# Shaping a minibinder against a bacterial proline-tRNA ligase domain

The target is a bacterial proline-tRNA ligase class II C-terminal domain-containing protein: MQNNMLTNASDFLNANIFTVESYEDFKIKINDGGFVKCGWDGTEETEKNIKKDTNATIRCIPFNQDNSSKINCIYSKKNAKHEVIFAKAY

The starting design is an 89-residue minibinder: NNLNEPLSKKDKEMLRLLYQILMMHIPPDGPEKRKRIEKLDKKAYELLSDKNEDATKKQVVDVFRELIPLVDDPDAPGVKLVQEVLSQN

Backbone model:
Amino acid sequence: MQNNMLTNASDFLNANIFTVESYEDFKIKINDGGFVKCGWDGTEETEKNIKKDTNATIRCIPFNQDNSSKINCIYSKKNAKHEVIFAKAY
Amino acid sequence: NNLNEPLSKKDKEMLRLLYQILMMHIPPDGPEKRKRIEKLDKKAYELLSDKNEDATKKQVVDVFRELIPLVDDPDAPGVKLVQEVLSQN
Repeated sequence: MQNNMLTNASDFLNANIFTVESYEDFKIKINDGGFVKCGWDGTEETEKNIKKDTNATIRCIPFNQDNSSKINCIYSKKNAKHEVIFAKAY
Repeated sequence: NNLNEPLSKKDKEMLRLLYQILMMHIPPDGPEKRKRIEKLDKKAYELLSDKNEDATKKQVVDVFRELIPLVDDPDAPGVKLVQEVLSQN
């Protein structure tokens, strides 16, 4: 039974978190009410600009950050400091 | 199911996923909520870190119970999944 809970959690995340390649696609997916995993340069400026544009906020920094060094910030295009999950605040 | 024993690797893996699901549903609305989220997030990160060999399931469940009232939709499927797991403890 415990293994089913791990699989259920993993399946939920895989089905509900999307990745995008551009800030334009980020804005579309966020506006649709999705959860988006992408790079963030770690700056408050970027966080504030994204909130102003989309009303999205950072919800968490996943424990696995192996991918963060391989991607750019979705907004600034600088190297990402973290891979994070955004969702629209209402 | 001993809440006071150190977390197994599998327990830690499962709780990390459930924590991520829960936090996805908690918008940081306002300075007081943001401050509370930051404290709880730091605690969860410390408890679920690979470096922490002494963390217990009870400690993590206690953090989850403080986070659940902060969700924006308690009926969301992800929130219900987390609550179902907690009800077994």

The site runs from a largely nonpolar helical face of the target (M5, L6, A9, F12, L13), past I17, F35 and I85, to a strand and loop spanning T57 to F63. The binder lays its helix 1 across this surface, with helices 2 and 4 at the flanks.

Every structure and outcome here is computed, and no affinity has been measured. Each candidate adds mutations to the incumbent, the best binder so far, and is compared with it.

## 1. L81M/L86I

Does L81M/L86I damage the interface? No, it is predicted to benefit binding. In binder helix 4, L81 touches only the target's N8, whereas methionine also reaches M5, A9 and F12. Binder position 86 has no steady contact either way. A long, flexible side chain plausibly fits this face better, though the mutations are not tested apart. Both enter the incumbent.

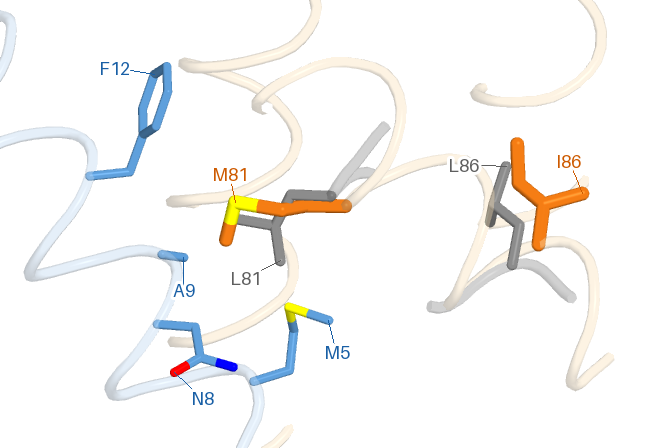
L81M/L86I near target M5, N8, A9 and F12, with old side chains gray, new ones orange and target residues blue. Here and below, any dashes link polar atoms that lie close in one sampled model; the text goes by what most predictions agree on, which may be fewer bonds.

## 2. Y19L/M24Q

Is Y19L/M24Q harmful or helpful? Very harmful, the prediction says. In the incumbent's helix 1, Y19 rests against target F63, while M24 nestles among target L13, I17, F35 and I85. The candidate has no reliable pose, so its contacts cannot be read. Losing an aromatic partner for F63 and placing an amide in a greasy pocket could each be costly. The incumbent stays.

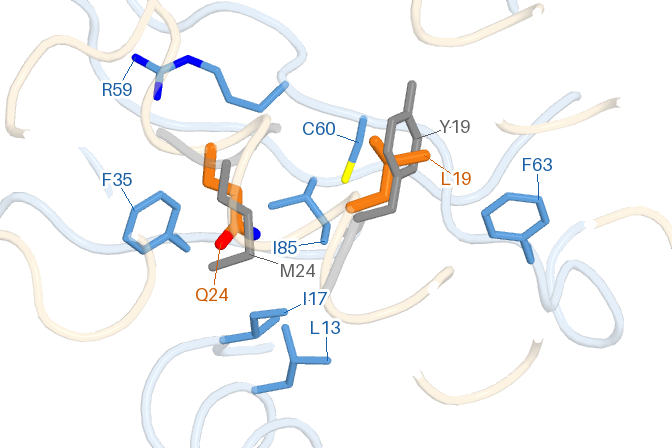
Y19L/M24Q laid onto the incumbent's pose, with target L13, I17, F35, F63 and I85.

## 3. P27N/V85F

Does P27N/V85F strengthen, weaken or preserve binding? It strengthens it, by this estimate. In the loop after binder helix 1, P27 only grazes target R59; asparagine hydrogen-bonds to target T57 and leans on A89. In helix 4, F85 meets target M5 as valine does. Salt bridges appear from binder R34 to target E47 and from binder D72 to target R59, while binder Q20 and E84 lose contact with target C60 and M5 respectively. The polar links may help, but the credit is shared. Both mutations carry forward.

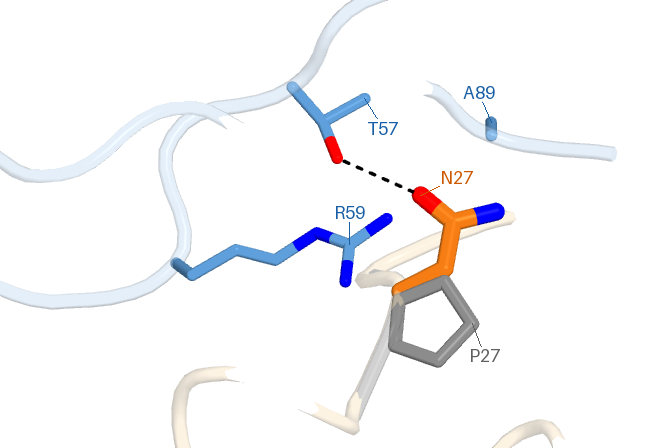
P27N beside target T57, R59 and A89.

## 4. M23G/A44L

Suppose M23G/A44L were present: would the binder be poorer? Yes, it is expected to be. M23 in binder helix 1 covers target C60, which glycine hardly reaches. In helix 2, leucine at 44 merely brushes target F63, like alanine. Binder L18, M24 and H25 also shed contacts, perhaps because glycine both removes packing and loosens the helix. Neither mutation is kept.

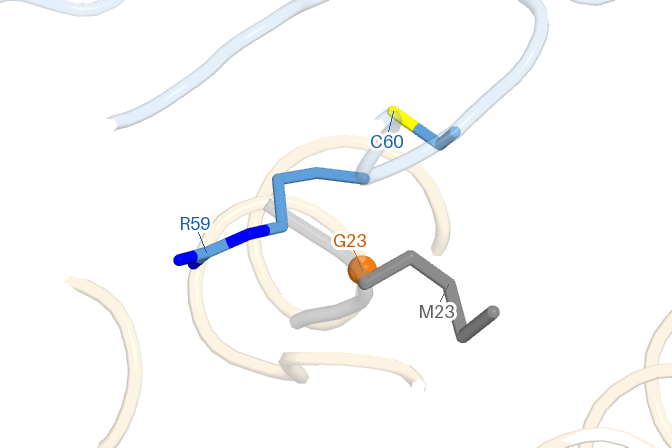
M23G beside target R59 and C60.

## 5. R16F/L17K

Is binding preserved, improved or reduced following R16F/L17K? Reduced, as modelled. Binder position 16 touches target F63 as either residue. Its helix 1 neighbor L17 lies on target A9, S10 and L13; lysine trades A9 for L6, and binder Q20 leaves target P62. A charge against this mostly nonpolar face is a plausible cost. The incumbent stands.

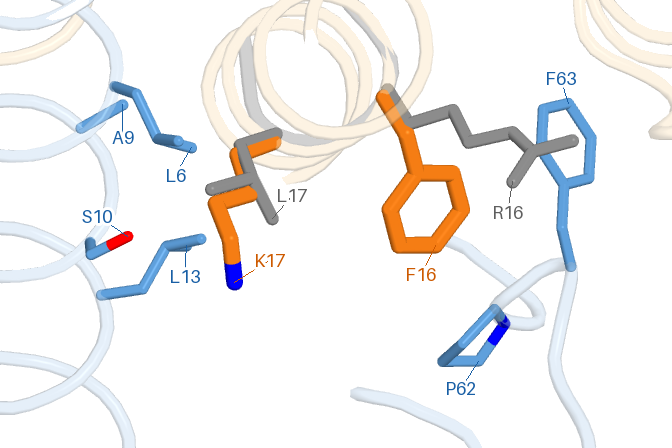
R16F/L17K with target L6, A9, S10, L13, P62 and F63.

## 6. Y19I/I21F

Does Y19I/I21F make a weaker binder? Yes, a much weaker one in the prediction. Isoleucine at binder position 19 scarcely reaches target F63, which tyrosine lies against. Binder I21 fits against target A9, F12 and L13, but phenylalanine loses A9, and binder L18, Q20 and H25 lose contacts too. The ring may be too bulky for its slot, although Y19 is again missing as well. The pair is dropped.

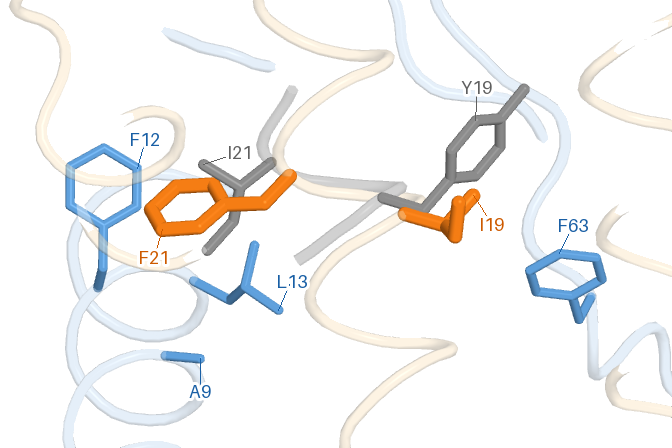
Y19I/I21F with target A9, F12, L13 and F63.

## 7. L18F/A44W

Does L18F/A44W damage the interface? Yes, predicted binding suffers. Binder F18 keeps leucine's contacts with target M5 and A9, but W44 makes no lasting contact. Binder Y19 and Y45 both leave target F63, and Y45 loses its hydrogen bond to the target's I61 backbone. Tryptophan may disturb this flank, outweighing new contacts with target Q2 and L6. The incumbent is unchanged.

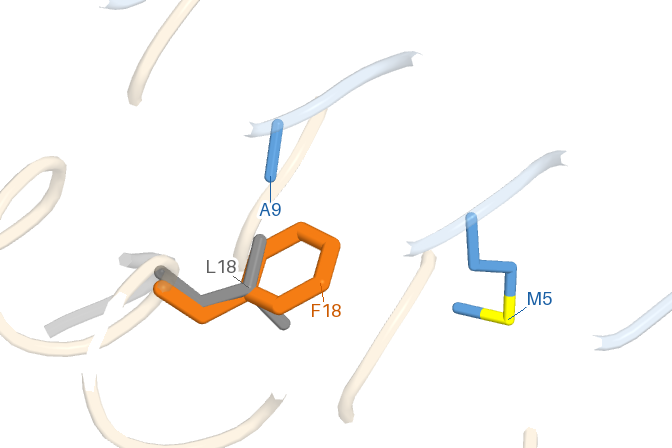
L18F against target M5 and A9.

## 8. Q20I/Y45R

Is Q20I/Y45R harmful or helpful? Helpful, according to the prediction. In binder helix 1, Q20 touches target L13, P62 and I85; isoleucine shifts to C60, P62 and F63. In helix 2, R45 preserves tyrosine's hydrogen bond to the target's I61 backbone and its packing on F63. A branched hydrocarbon may suit this nonpolar loop better than an amide, though either mutation could supply the gain. This candidate becomes the incumbent.

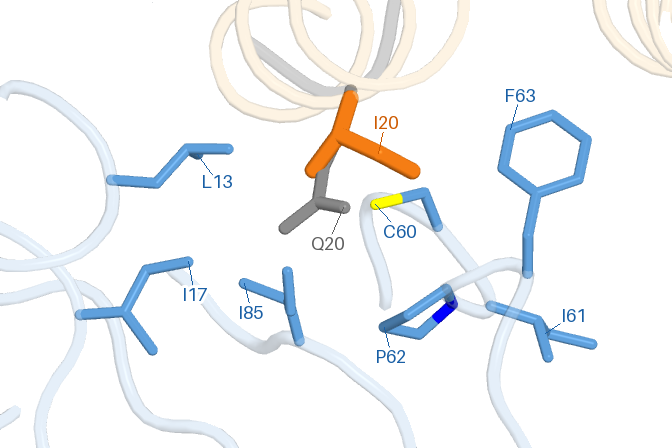
Q20I among target L13, C60, P62, F63 and I85.

## 9. M23I/I26L

Does M23I/I26L strengthen, weaken or preserve binding? It weakens it greatly, by this estimate. Binder I23 still covers target C60, and loop residue 26 goes from grazing target R59 to a backbone hydrogen bond with it. Yet binder M24 loses target L13, H25 loses target F35, and N27 loses its bond to target T57. These conservative swaps may shift the end of helix 1. Neither is retained.

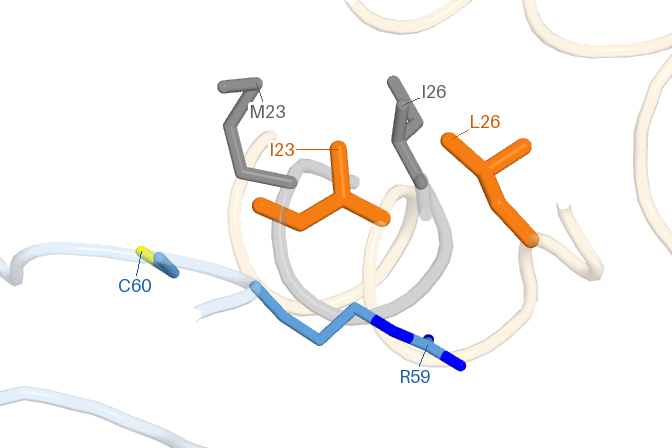
M23I/I26L beside target R59 and C60.

## 10. P28I/R45T

With P28I/R45T, would the binder be poorer? Yes, it is predicted to be far poorer. The binder's loop residue P28 sits on target T57, a contact isoleucine gives up. Threonine at 45 seems too short for arginine's job, losing the bond to target I61 and nearly all contact with F63. Binder I20 also leaves F63, and the links from binder N27 and R34 to target T57 and E47 vanish. The incumbent remains.

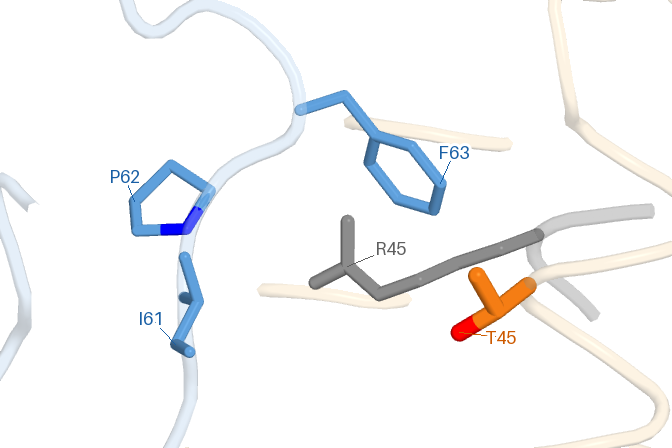
R45T near target I61, P62 and F63.

## 11. I26Q/N27L

Is binding preserved, improved or reduced following I26Q/N27L? Sharply reduced, as computed. Binder Q26 only skims target R59, like isoleucine. L27 keeps target A89, but its side chain cannot hydrogen-bond to T57. Binder P28 also leaves T57 and the salt bridge from binder R34 breaks, suggesting a displaced loop. The candidate is set aside.

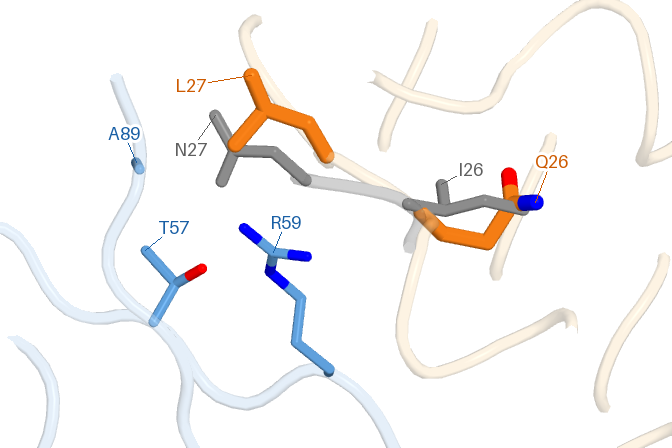
I26Q/N27L with target T57, R59 and A89.

## 12. I26E/G78V

Does I26E/G78V make a weaker binder? Yes, far weaker, the prediction says. Binder E26 gains a backbone hydrogen bond to target R59, but no salt bridge. In helix 4, V78 presses on target F12, which glycine hardly touches. Some peripheral contacts appear, but binder K10 and E13 lose target L6, and binder L18 loses A9. The added bulk may pry the helices apart, or the loop may need isoleucine. The incumbent stays.

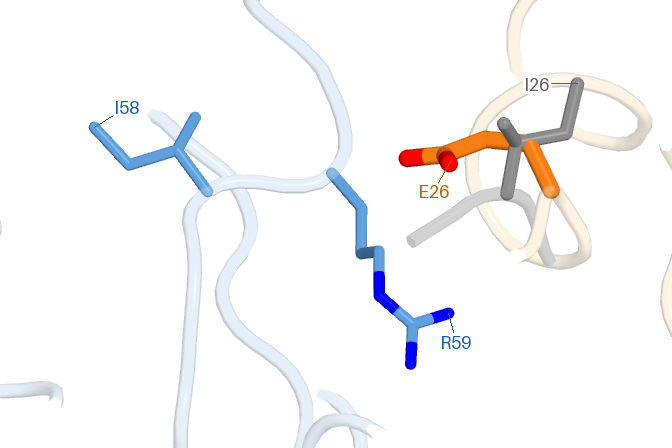
I26E beside target I58 and R59.

## 13. M14Q/I20W

Does M14Q/I20W damage the interface? Yes, modelled binding suffers heavily. Binder M14 spans target M5 and L6, while glutamine keeps only L6. Binder W20 holds target P62 and F63 but exchanges C60 for L13. Binder K10 and E13 lose target L6, and M81 loses target M5. Added polarity at 14 or crowding at 20 could unseat this end of the interface. Both are discarded.

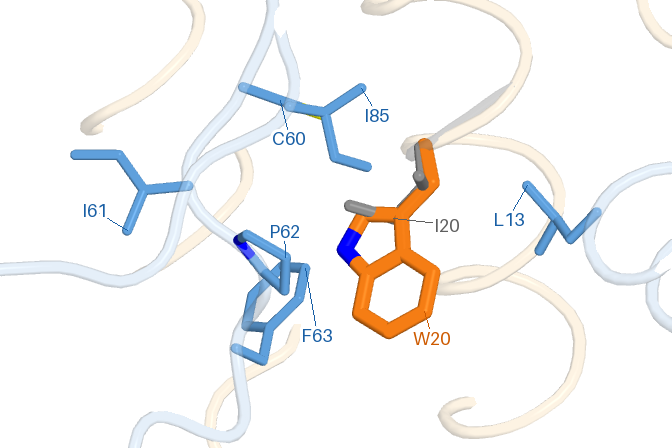
I20W among target L13, C60, P62 and F63.

## 14. M14L/M24D

Is M14L/M24D harmful or helpful? Very harmful, by prediction. Binder L14 retains target M5 and L6. D24 keeps target F35, I85 and the backbone bond to R59, but loses L13 and I17. Binder L18 and R34 lose their contacts too. Burying a short, charged side chain in a nonpolar pocket is the likelier culprit, consistent with the M24Q candidate. The incumbent holds.

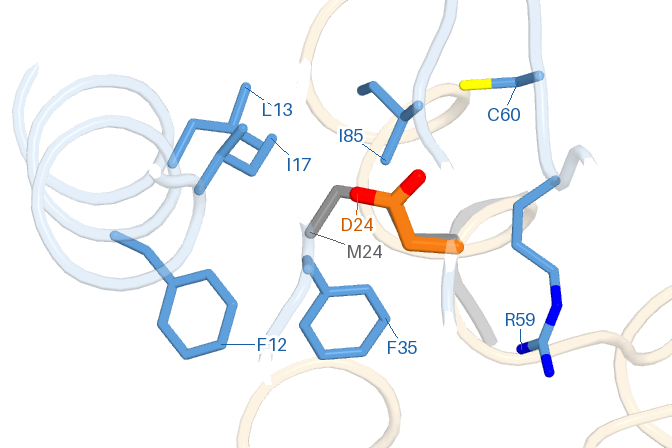
M24D among target L13, I17, F35, R59 and I85.

## 15. K10L/L17A

Does K10L/L17A strengthen, weaken or preserve binding? It preserves it, by this estimate. Binder K10 lies on target L6, and L17 on target A9, S10 and L13; the replacements make only glancing contact. Thinner packing does not explain an even result, but it suggests that any trouble with lysine at 17 comes from its charge or length. Without a gain, the incumbent stays.

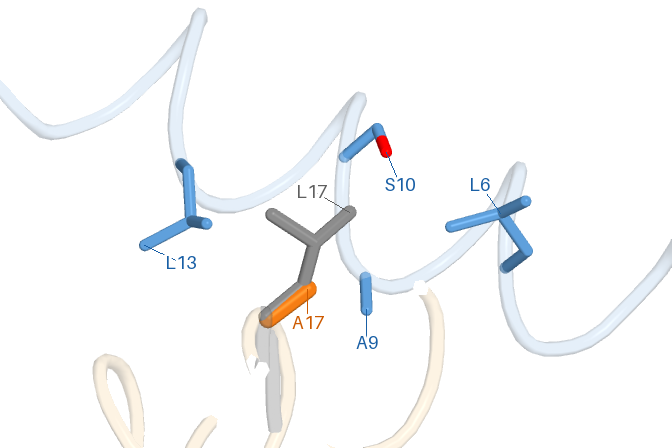
L17A facing target L6, A9, S10 and L13.

## 16. R16Q/E53P

Suppose R16Q/E53P were present: would the binder be poorer? No, it is expected to be about as good. Binder Q16 touches target F63 just as arginine does, so the charge seems dispensable. Binder loop position 53 has no persistent target contact before or after. Neither mutation carries forward.

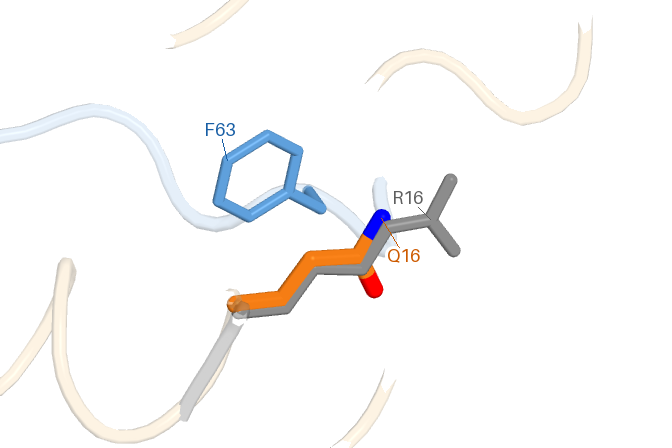
R16Q beside target F63.

## 17. I26T/M81I

Is binding preserved, improved or reduced following I26T/M81I? Reduced, in the model. Binder I81 keeps target F12 but gives up methionine's reach to M5, N8 and A9. Binder T26 gains a backbone bond to target R59, while binder N27 and P28 leave target T57 and the R34 salt bridge disappears. Shorter reach and a shifted loop may both contribute. The incumbent stands.

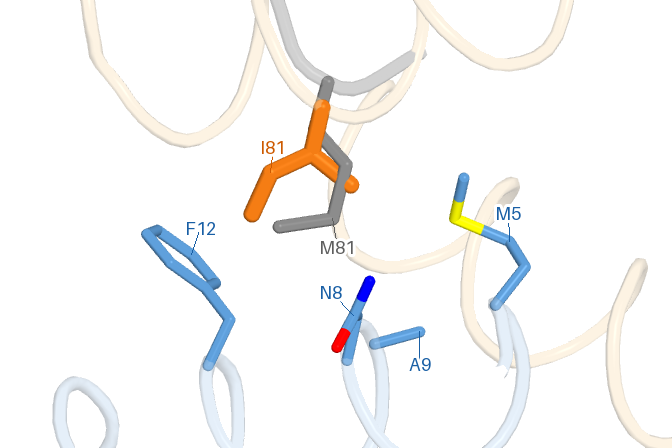
M81I with target M5, N8, A9 and F12.

## 18. N27P/V61L

Does N27P/V61L make a weaker binder? No, the prediction is roughly equivalent. The restored binder proline rests on target R59 in place of T57 and A89, and binder D72 loses its salt bridge. Position 61, in binder helix 3, has no steady target contact either way. Asparagine's hydrogen bond therefore looks optional, perhaps because proline's rigidity compensates. The incumbent keeps N27 and V61.

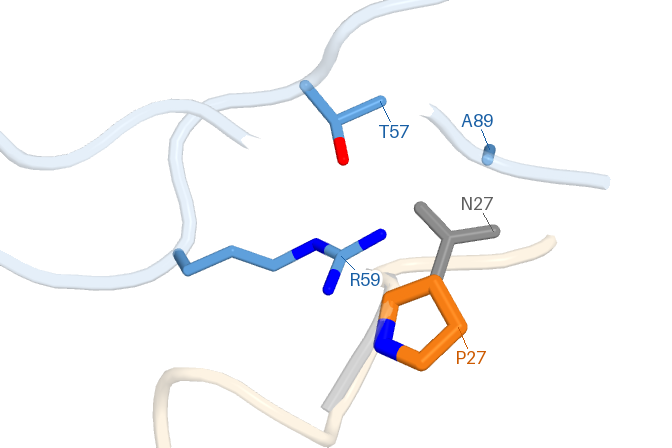
N27P with target T57, R59 and A89.

## 19. H25I/N27M

Does H25I/N27M damage the interface? Yes, predicted binding suffers badly. At the end of binder helix 1, H25 lies against target F12 and F35, and isoleucine holds neither. Binder M27 touches target A89 and Y90 but loses the bond to T57, while binder P28 moves from target T57 to R59. Binder L18 and I20 also shed contacts. Histidine's flat ring may suit those aromatic partners, though the loop change could matter too. The pair is rejected.

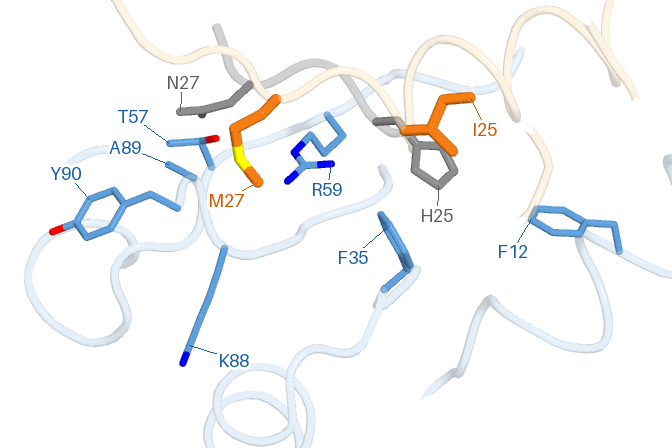
H25I/N27M with target F12, F35, T57, A89 and Y90.

## What does this target want?

The best design is candidate 8, carrying Q20I/P27N/Y45R/L81M/V85F/L86I. It is predicted, with a confident interface, to bind far better than the start.

Its sequence is: NNLNEPLSKKDKEMLRLLYIILMMHINPDGPEKRKRIEKLDKKARELLSDKNEDATKKQVVDVFRELIPLVDDPDAPGVKMVQEFISQN

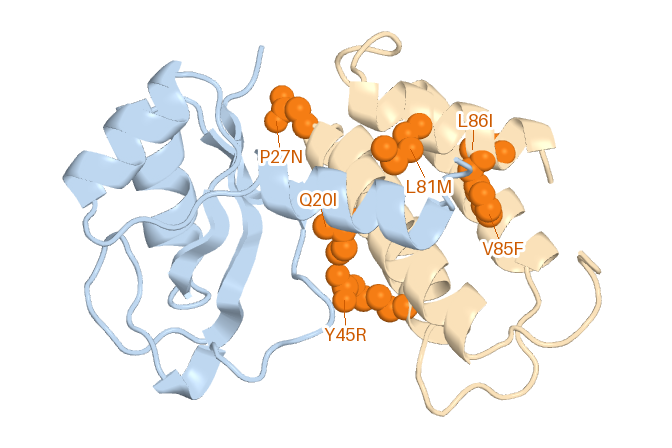
The final complex, with the target pale blue, the binder pale orange and side chains that differ from the start as orange spheres.

Because mutations come in pairs, single-position lessons are inferences. The predictions favor a closely fitted nonpolar core on binder helix 1: M24 in the pocket of target L13, I17, F35 and I85, isoleucines at binder 20 and 21, and M23 over target C60. They favor rings at binder Y19 and H25, facing the target's phenylalanines.

On the flanks, they favor flexible M81 and aromatic F85 against the target's helical face, and a long hydrogen-bond donor at binder 45 reaching the target's I61 backbone. In the binder's loop, they favor I26 and P28, with asparagine or proline at 27. Binder positions 10, 16 and 17 tolerate some substitutions.

The predictions argue against polar residues at binder 24, lysine at 17, glycine at 23, a short side chain at 45, and extra bulk at 20, 21, 44 or 78. Even a new hydrogen bond, like the one at binder 26, brings no predicted gain when neighboring contacts slip away.